# Reading the interface of a minibinder with an IS200-like transposase

The surface this binder covers is a stretch of beta sheet with exposed aromatic side chains, bordered by helical segments and loops carrying several charged residues. It belongs to a bacterial transposase IS200-like domain-containing protein, and the binder is a 67-residue, three-helix miniprotein.

Target sequence: MTLYKNKYRIESTRLSNYDYSANGYYFVTICTHQKYCYFGNIINAQMQLSQLGKIAQKHWQDIPNHFNDVYIDEYVIMPNHVHGIVVINKPDKHRRDVACYVSTATNDDDINQTMSKLSPEPGSLGVIIRSYKSSVTRWCRQNDDDIFRWQPRFYENIIRDQKSLNNIRRYIINNPAKWLEDQNHVD

Starting binder: MSDEAEDFLEAFGLDFGSLSSSDRELAEFMRDSAEERIEAGDDDDDEELNQELYDMFAYLLENDDDD

Modelled complex:
């Protein structure tokens, strides 16, 4: 019985009709509740991670250890948000033997329609990010921190070309240097 | 504008009125991404967020400008 509300079934912000378990590079942004700077602060244009910031980093780095064929590219833990590039790169089981496989049935979408009817892929971007957020929250609760909260959703963008990928990588790397000194943070 | 949209916009940290060329490329990427979601039109909760983000990135691009 599907008794959950629509708010529970999905990653919050998604392009409809796109398969977020597909191979690709995904630019992800995750914010803390009310912009509170739980993860540390910027001192002299450099990120200084709090204890919780170090945990947020550790669990981000651990993402590939929890999901087959998932990798991380550039990322940054900022005082009140995380930016990162998540890479999904599954082997193509329909084409694993291409040299011996001559009659390539192109997708006229019959196979894709069947797969979308069955169930979401376990390694979808939403599952990956929800797992990450839960790991950080669980650590907090196990360590007597009942205050930490994420903003409920995350925002993602599909990176579709190398120029955008390179630009987003630079943006991520430069994030601490661009943090405004007078930026208000809520404690 | 919603608190959620404000949080994402602040996280992106783009400077109103003075976008570098790389920041402009990011803002264009984000605007186009939000527009694509709006045109797909699937979820009322996501529709408001996507529209808010689109409007702000479009505003940044229109009011930054002078390449």
């Amino acid at each position: 019985m599907t008794l959950y509300k629509n708010k529970y079934r999905i990653e919050s912000t998604r392009l409809s009709n796109y398969d977020y378990s597909a191979n690709g590079y995904y630019f992800v942004t995750i914010c803390t509740h009310q912009k509170y700077c739980y993860f540390g602060n910027i001192i002299n244009a450099q990120m200084q991670l709090s204890q919780l910031g170090k945990i947020a980093q550790k669990h981000w780095q651990d993402i590939p250890n929890h999901f087959n064929d998932v990798y991380i590219d550039e990322y940054v833990i900022m005082p009140n948000h995380v930016h990162g590039i998540v890479v999904i790169n599954k082997p193509d089981k329909h084409r694993r033997d291409v040299a011996c496989y001559v009659s390539t049935a192109t997708n006229d979408d019959d196979i894709n329609q069947t797969m979308s009817k069955l169930s979401p892929e376990p390694g979808s971007l939403g599952v990956i990010i929800r797992s990450y957020k839960s790991s950080v929250t669980r650590w907090c609760r196990q360590n007597d921190d009942d205050i930490f909260r994420w903003q409920p959703r995350f925002y993602e963008n599909i990176i579709r070309d190398q120029k955008s990928l390179n630009n987003i990588r630079r943006y991520i790397i430069n994030n601490p240097a661009k943090w405004l000194e007078d930026q208000n943070h809520v404690d | 504008m919603s608190d959620e949209a404000e949080d994402f916009l602040e996280a992106f940290g783009l400077d109103f009125g003075s976008l570098s060329s790389s920041d402009r490329e990011l803002a264009e990427f984000m605007r186009d991404s939000a527009e694509e979601r709006i045109e797909a039109g699937d979820d009322d909760d996501d529709e408001e967020l996507n529209q808010e983000l689109y409007d702000m990135f479009a505003y940044l691009l229109e009011n930054d400008d002078d390449d």

All complexes here are modeled, and all binding outcomes are predicted rather than measured. Each design adds substitutions to the best binder so far, called the working design, and is compared with it.

## Design 1: E4P, D7Q, F8L, L26M

Binder E4 pairs with target R153, D7 hydrogen-bonds to target Q151, and L26 rests on target Y171. Binder F8 sits among target T29, C31, Q151, F154 and Y155.

Replacing all four gives a large predicted loss. The binder shifts, P4 lacks the salt bridge, and L8 reaches only target T29 and Y155. New contacts from Q7 to the target T32 backbone and from M26 to target F27 and I168 apparently cannot make up for the loosened first helix. The starting binder is kept.

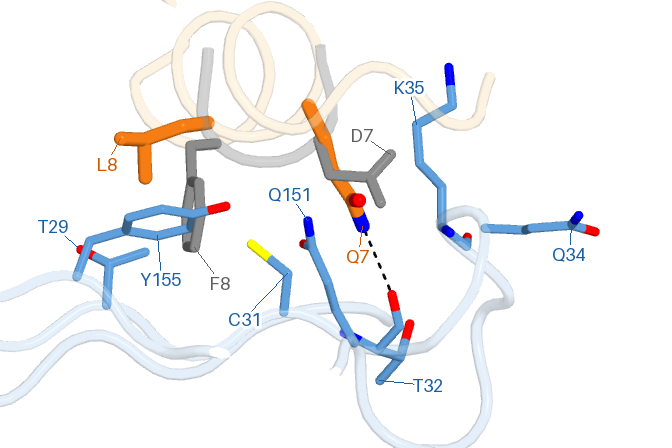
D7Q and F8L near target T29, C31, T32 and Y155, with old side chains gray, new ones orange and target residues blue. The close-ups each come from a single predicted structure, whose polar contacts are dashed; the text goes by what most predictions agree on, which may be fewer bonds.

## Design 2: G13Q, N50H

Binder G13, in the loop after helix 1, only grazes target Y171. N50 on helix 3 is similarly marginal against target T13 and Y155.

Predicted affinity increases, and this becomes the working design. Q13 hydrogen-bonds to the side chain and backbone of target N175 and lies against K178 and W179. H50 meets target Y155 with both packing and a hydrogen bond. Each plausibly helps by engaging underused surface, though their contributions cannot be separated.

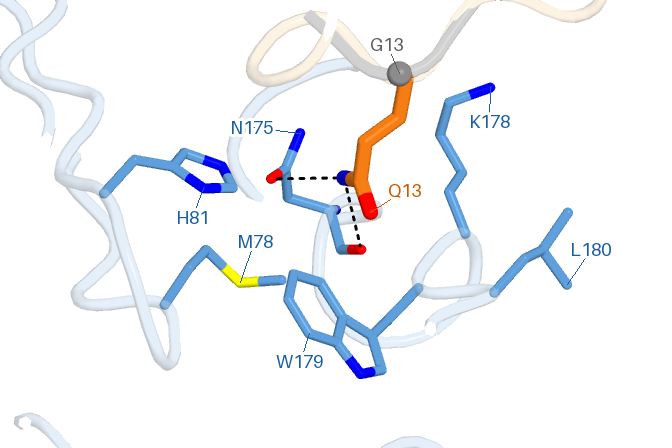
G13Q beside target N175, K178 and W179.

## Design 3: D3E, E10S, S22T, R37K

Binder D3 has no stable partner, E10 pairs with target K35, and the S22 backbone hydrogen-bonds to target N167. Binder R37 contacts target Y18, Y20 and E156.

The set is predicted to strengthen binding, so all four substitutions are carried forward. T22 rests on target Y171, and K37 retains the salt bridge and backbone hydrogen bond to target E156. E3 and S10 merely brush the target. The threonine methyl may add useful packing, but several interactions disappear, and the contacts do not clearly explain the gain.

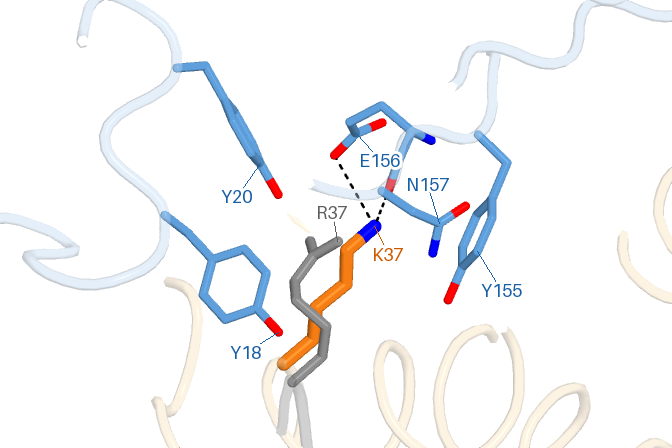
R37K with target Y18, Y20 and E156.

## Design 4: S10F, E25Q, F29Y, E36Q

Binder S10 skims target K35, while E25 and E36 form salt bridges with target R170 and R160. Binder F29 nestles among target N157, I158, I159, S164 and I168.

The result is a predicted loss, and the working design stands. F10 gains packing and Y29 hydrogen-bonds to the target backbone, but neither glutamine can form a salt bridge. Lost charge pairing, or the cost of placing a hydroxyl in a partly nonpolar site, may be responsible.

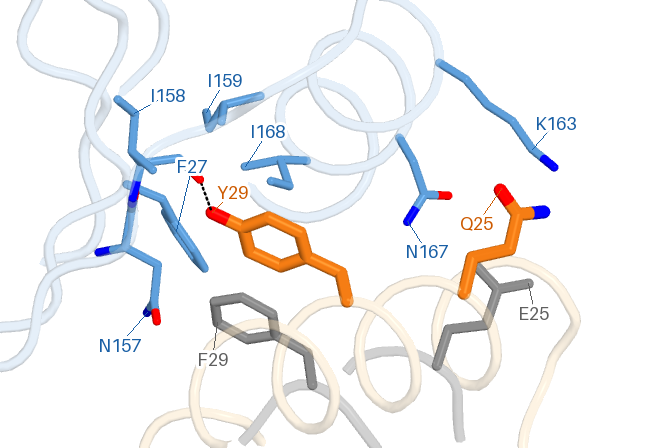
F29Y and E25Q near target N157, I158, I159, N167 and I168.

## Design 5: F12L, H50M

The ring of binder F12 covers target F27, T29 and H83, while H50 engages target Y155.

Predicted affinity decreases, so the pair is dropped. L12 keeps the backbone hydrogen bond to target Y171 but packs only against F27, and M50 finds no lasting contact. Leucine probably fills the site less well, and methionine cannot reproduce histidine's hydrogen bond.

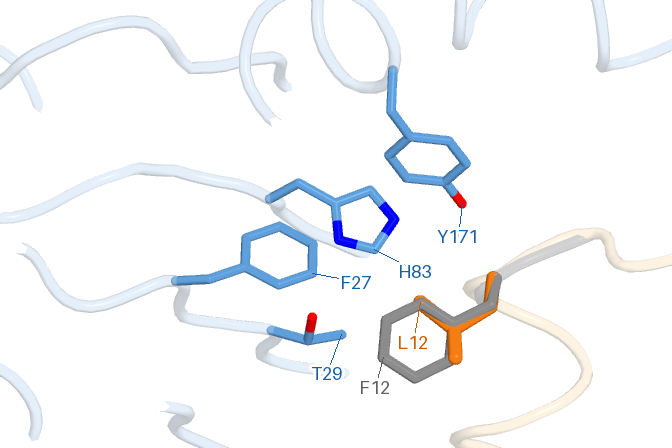
F12L among target F27, T29, H83 and Y171.

## Design 6: A11H, F12K, Q13A, A34W

The backbone of binder A11 hydrogen-bonds to target H81 and H83. Next to it, F12 covers target F27, T29 and H83, and Q13 holds target N175, K178 and W179. Binder A34 lightly touches target Y155.

These substitutions are predicted to weaken binding greatly and are discarded. The binder moves: H11 reaches target C31 and K35, K12 lies against target W179, and A13 takes over the bond to target H83. W34 does meet target Y155. Extra bulk at position 11 and a charge at position 12 likely disrupt the close fit of helix 1.

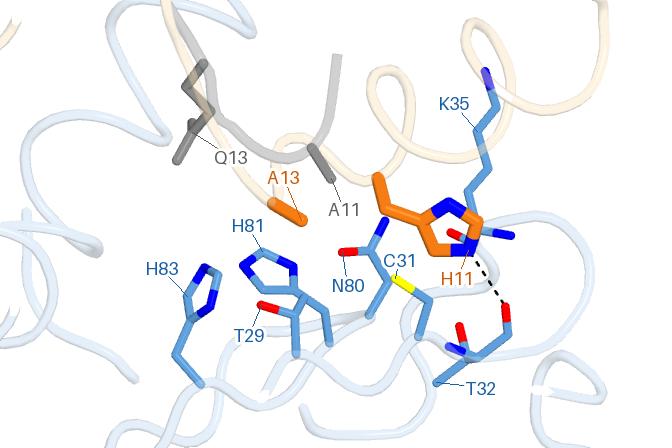
Q13A and A11H near target C31, K35, H81 and H83, with the old binder laid onto the new pose.

## Design 7: F8Y, L53S

Binder F8 occupies the site lined by target T29, C31, Q151, F154 and Y155. From helix 3, L53 also leans on target Y155.

A large predicted loss follows, and neither is kept. Y8 contacts only target T29 and Y155, while S53 and the unchanged H50 both disengage from Y155. The added hydroxyl may fit poorly, or removing the leucine may deprive helix 3 of hydrophobic support.

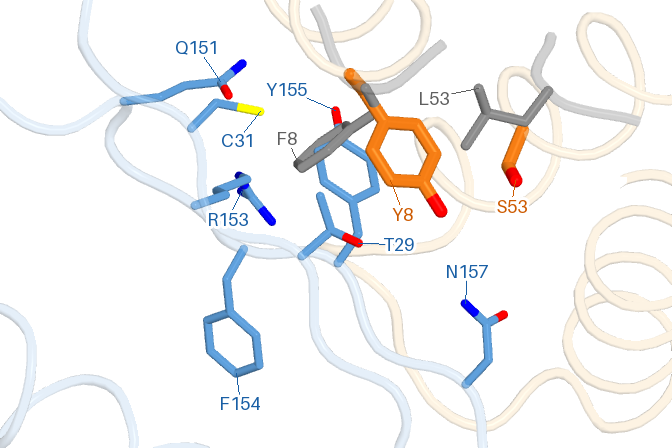
F8Y and L53S around target T29, F154 and Y155.

## Design 8: D15P, L26M

Binder D15 sits in a loop without a consistent target partner, and L26 lies against target F27 and Y171.

Predicted affinity is essentially unchanged, so the working design stays. P15 grazes target K178. M26 keeps both aromatic contacts and adds target I168, while binder F29 loses target I158. The site seems able to accept another hydrophobic side chain of similar size, which suggests L26M was not the main problem in design 1.

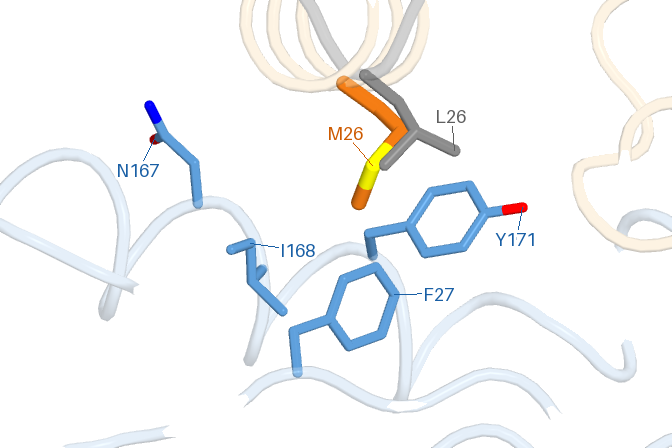
L26M beside target F27, I168 and Y171.

## Design 9: D7E, F8H, A11M, D23K

On helix 1, D7 bonds to target Q151, F8 fills the site beside target F154, and A11 sits close against target H81. Binder D23 pairs with target K178.

Predicted affinity decreases sharply, and the set is rejected. H8 retains only target Y155. M11 takes over part of the former F8 site but lacks the backbone bonds to the target histidines. E7 still bonds to target Q151 and K23 finds target D182, so the rearranged packing of helix 1 is a plausible cause.

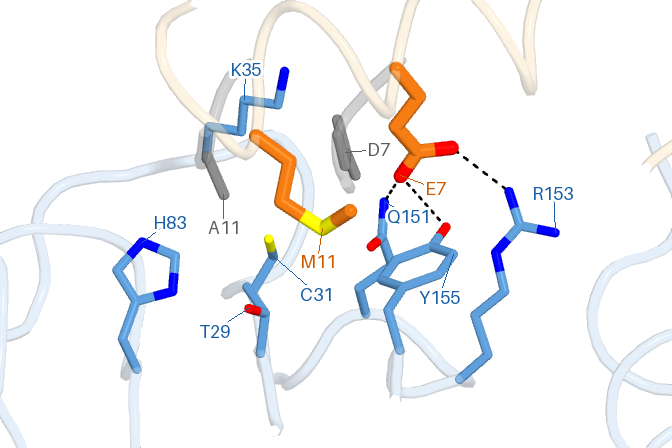
A11M and D7E near target T29, C31, Q151 and Y155.

## Design 10: E36G, D46P

Binder E36 on helix 2 forms a salt bridge with target R160, and the loop residue D46 forms one with target R153.

The pair brings a large predicted loss and is not adopted. The binder cannot be placed reliably, so no new contacts can be read. Beyond removing two charges, glycine may destabilize the helix and proline may strain the loop.

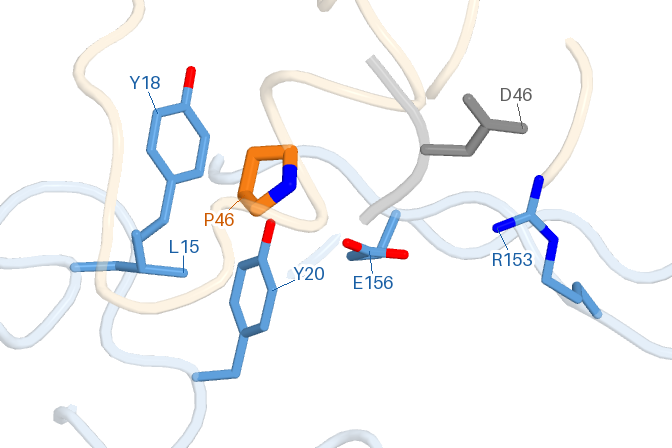
D46P near target R153 and E156, with the variant laid onto the earlier design's pose.

## Design 11: E4S, F8I, E39K, D46G

Binder E4 and D46 both pair with target R153. F8 spans target T29, C31, Q151, F154 and Y155, while E39 has no regular partner.

Predicted binding holds about level, leaving the working design in place. S4 hydrogen-bonds to target Q151, I8 touches only target Y155, and K39 and G46 make little or no contact. Binder F12 gains packing against target Y171, and the D45 backbone bonds to target R153, which may compensate. In this combination, at least, F8 and both salt bridges are replaceable.

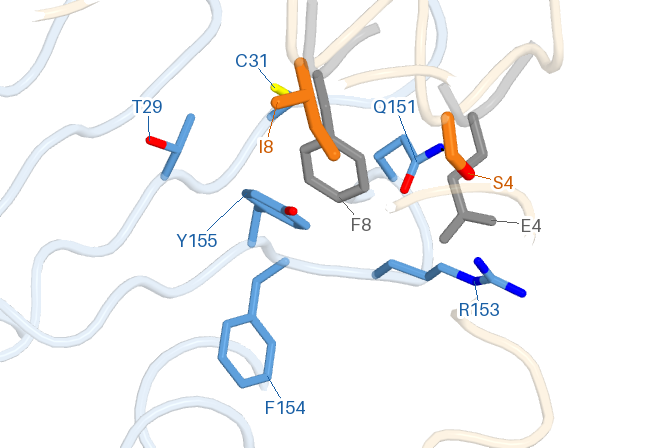
F8I and E4S with target Q151, R153 and Y155.

## Design 12: A11G, M30L, L49Y, L53A

Binder A11 bonds through its backbone to target H81 and H83. M30, L49 and L53 surround target Y155, with M30 also reaching target F27 and N157.

This design is predicted to bind far more weakly and is set aside. In the shifted complex, G11 keeps only the bond to target H83. Y49 contacts target R153 and Y155, but binder positions 30, 50 and 53 all lose Y155. Dismantling that cluster probably matters, and glycine may also loosen helix 1.

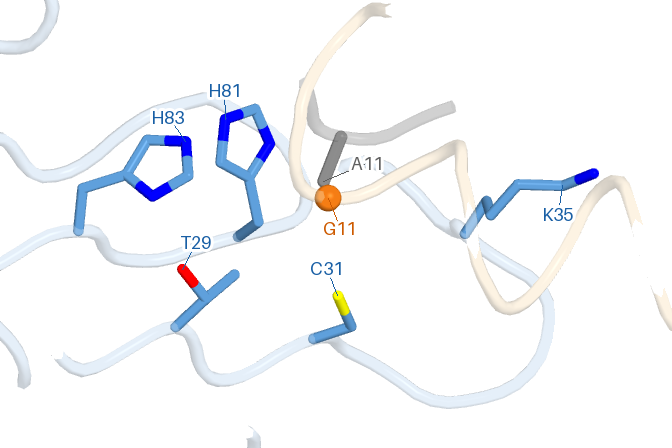
A11G next to target H81 and H83.

## Design 13: S21P, S33Q

On helix 2, S21 makes no persistent target contact, and S33 hydrogen-bonds to target N157.

There is no appreciable predicted change, and neither is carried forward. P21 remains off the interface, while Q33 lies against target N157 and bonds to the I158 backbone. This looks like an even exchange of hydrogen bonds.

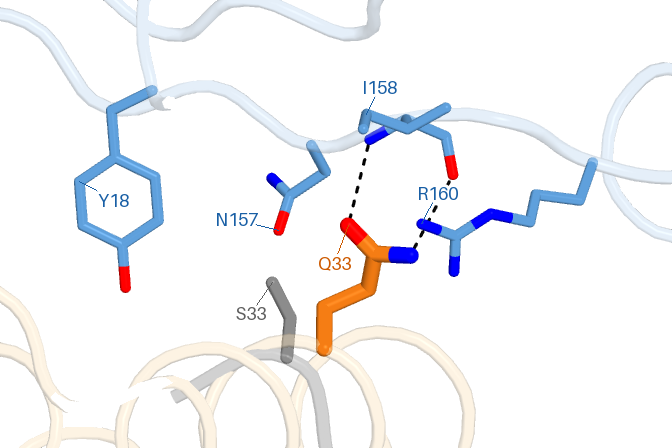
S33Q alongside target N157 and I158.

## Design 14: E3D, F29E, K37E, D42G

Binder E3 and D42 only skim target Q34 and L15. F29 covers the patch around target I159 and I168, and K37 pairs with target E156.

Predicted affinity falls steeply, and the working design is retained. No dependable bound arrangement emerges. Chemistry suggests two liabilities: E29 would put a carboxylate against isoleucines, and E37 would face a like charge.

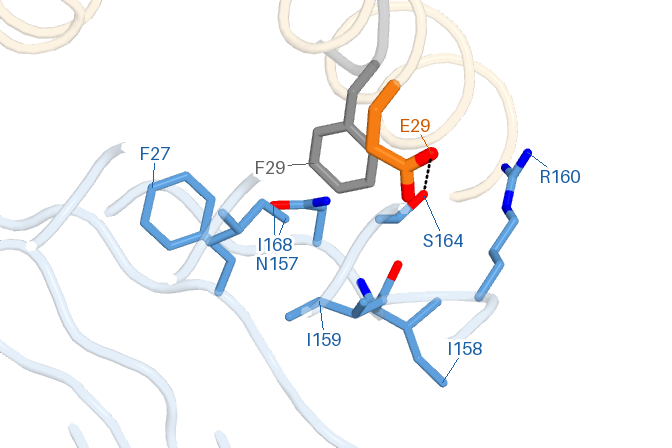
F29E with target I158, I159 and I168.

## Design 15: E4K, D7K, A11V, D43E

Binder E4 pairs with target R153, D7 contacts target C31, K35 and Q151, and A11 bonds to target H81 and H83. Binder D43 has no settled partner.

The outcome is a large predicted loss, so none is kept. K4 and E43 make no stable contact, and K7 only brushes the target. V11 touches target C31 and H81 but lacks the backbone hydrogen bonds. The lysines are probably repelled by target R153 and K35, and branched valine may hold the helix away from the histidines.

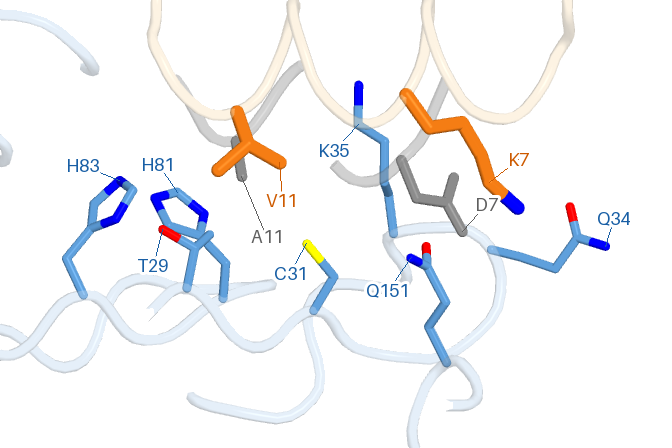
A11V and D7K near target C31, K35, H81 and H83.

## The resulting binder

The best overall is design 3, which carries D3E, E10S, G13Q, S22T, R37K and N50H. It shows a large predicted gain over the start, with a confidently modeled interface.

Final sequence: MSEEAEDFLSAFQLDFGSLSSTDRELAEFMRDSAEEKIEAGDDDDDEELHQELYDMFAYLLENDDDD

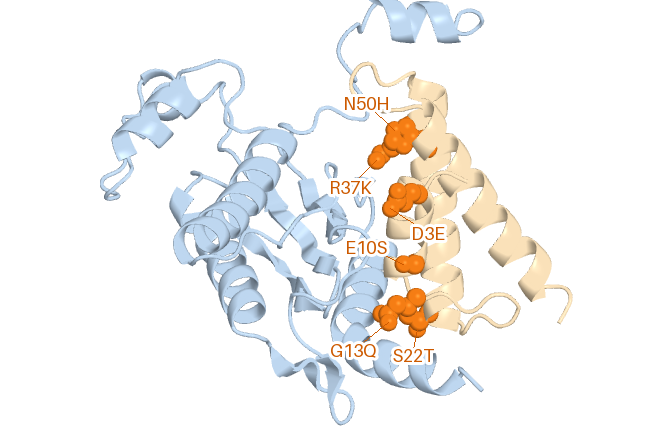
The whole final complex, with the target pale blue, the binder pale orange and side chains that differ from the start as orange spheres.

## What this target wants from a binder

Because substitutions come in groups, preferences at single positions are inferences. The predictions favor a hydrophobic center: binder F12 over target F27 and T29, F29 against target I159 and I168, and leucine or methionine at 26 beside target Y171. They also favor enclosing target Y155 with binder M30, L49, H50 and L53. Phenylalanine makes the broadest contact at binder position 8, although isoleucine is tolerated in one combination.

Around that center, the favored binder has a small alanine at 11, letting its backbone reach target H81 and H83, and a glutamine at 13 to hydrogen-bond with target N175. At the rim, acidic binder residues face target K35, R160, R170 and K178, and a basic residue at 37 faces target E156. The salt bridges to target R153 appear more negotiable.

The predictions argue against charges at binder positions 12 and 29, replacing A11, shrinking L53, and placing like charges opposite the target's rim. Glycine and proline are tolerated at some peripheral positions, but accompany large predicted losses when they replace helical residues that contact the target.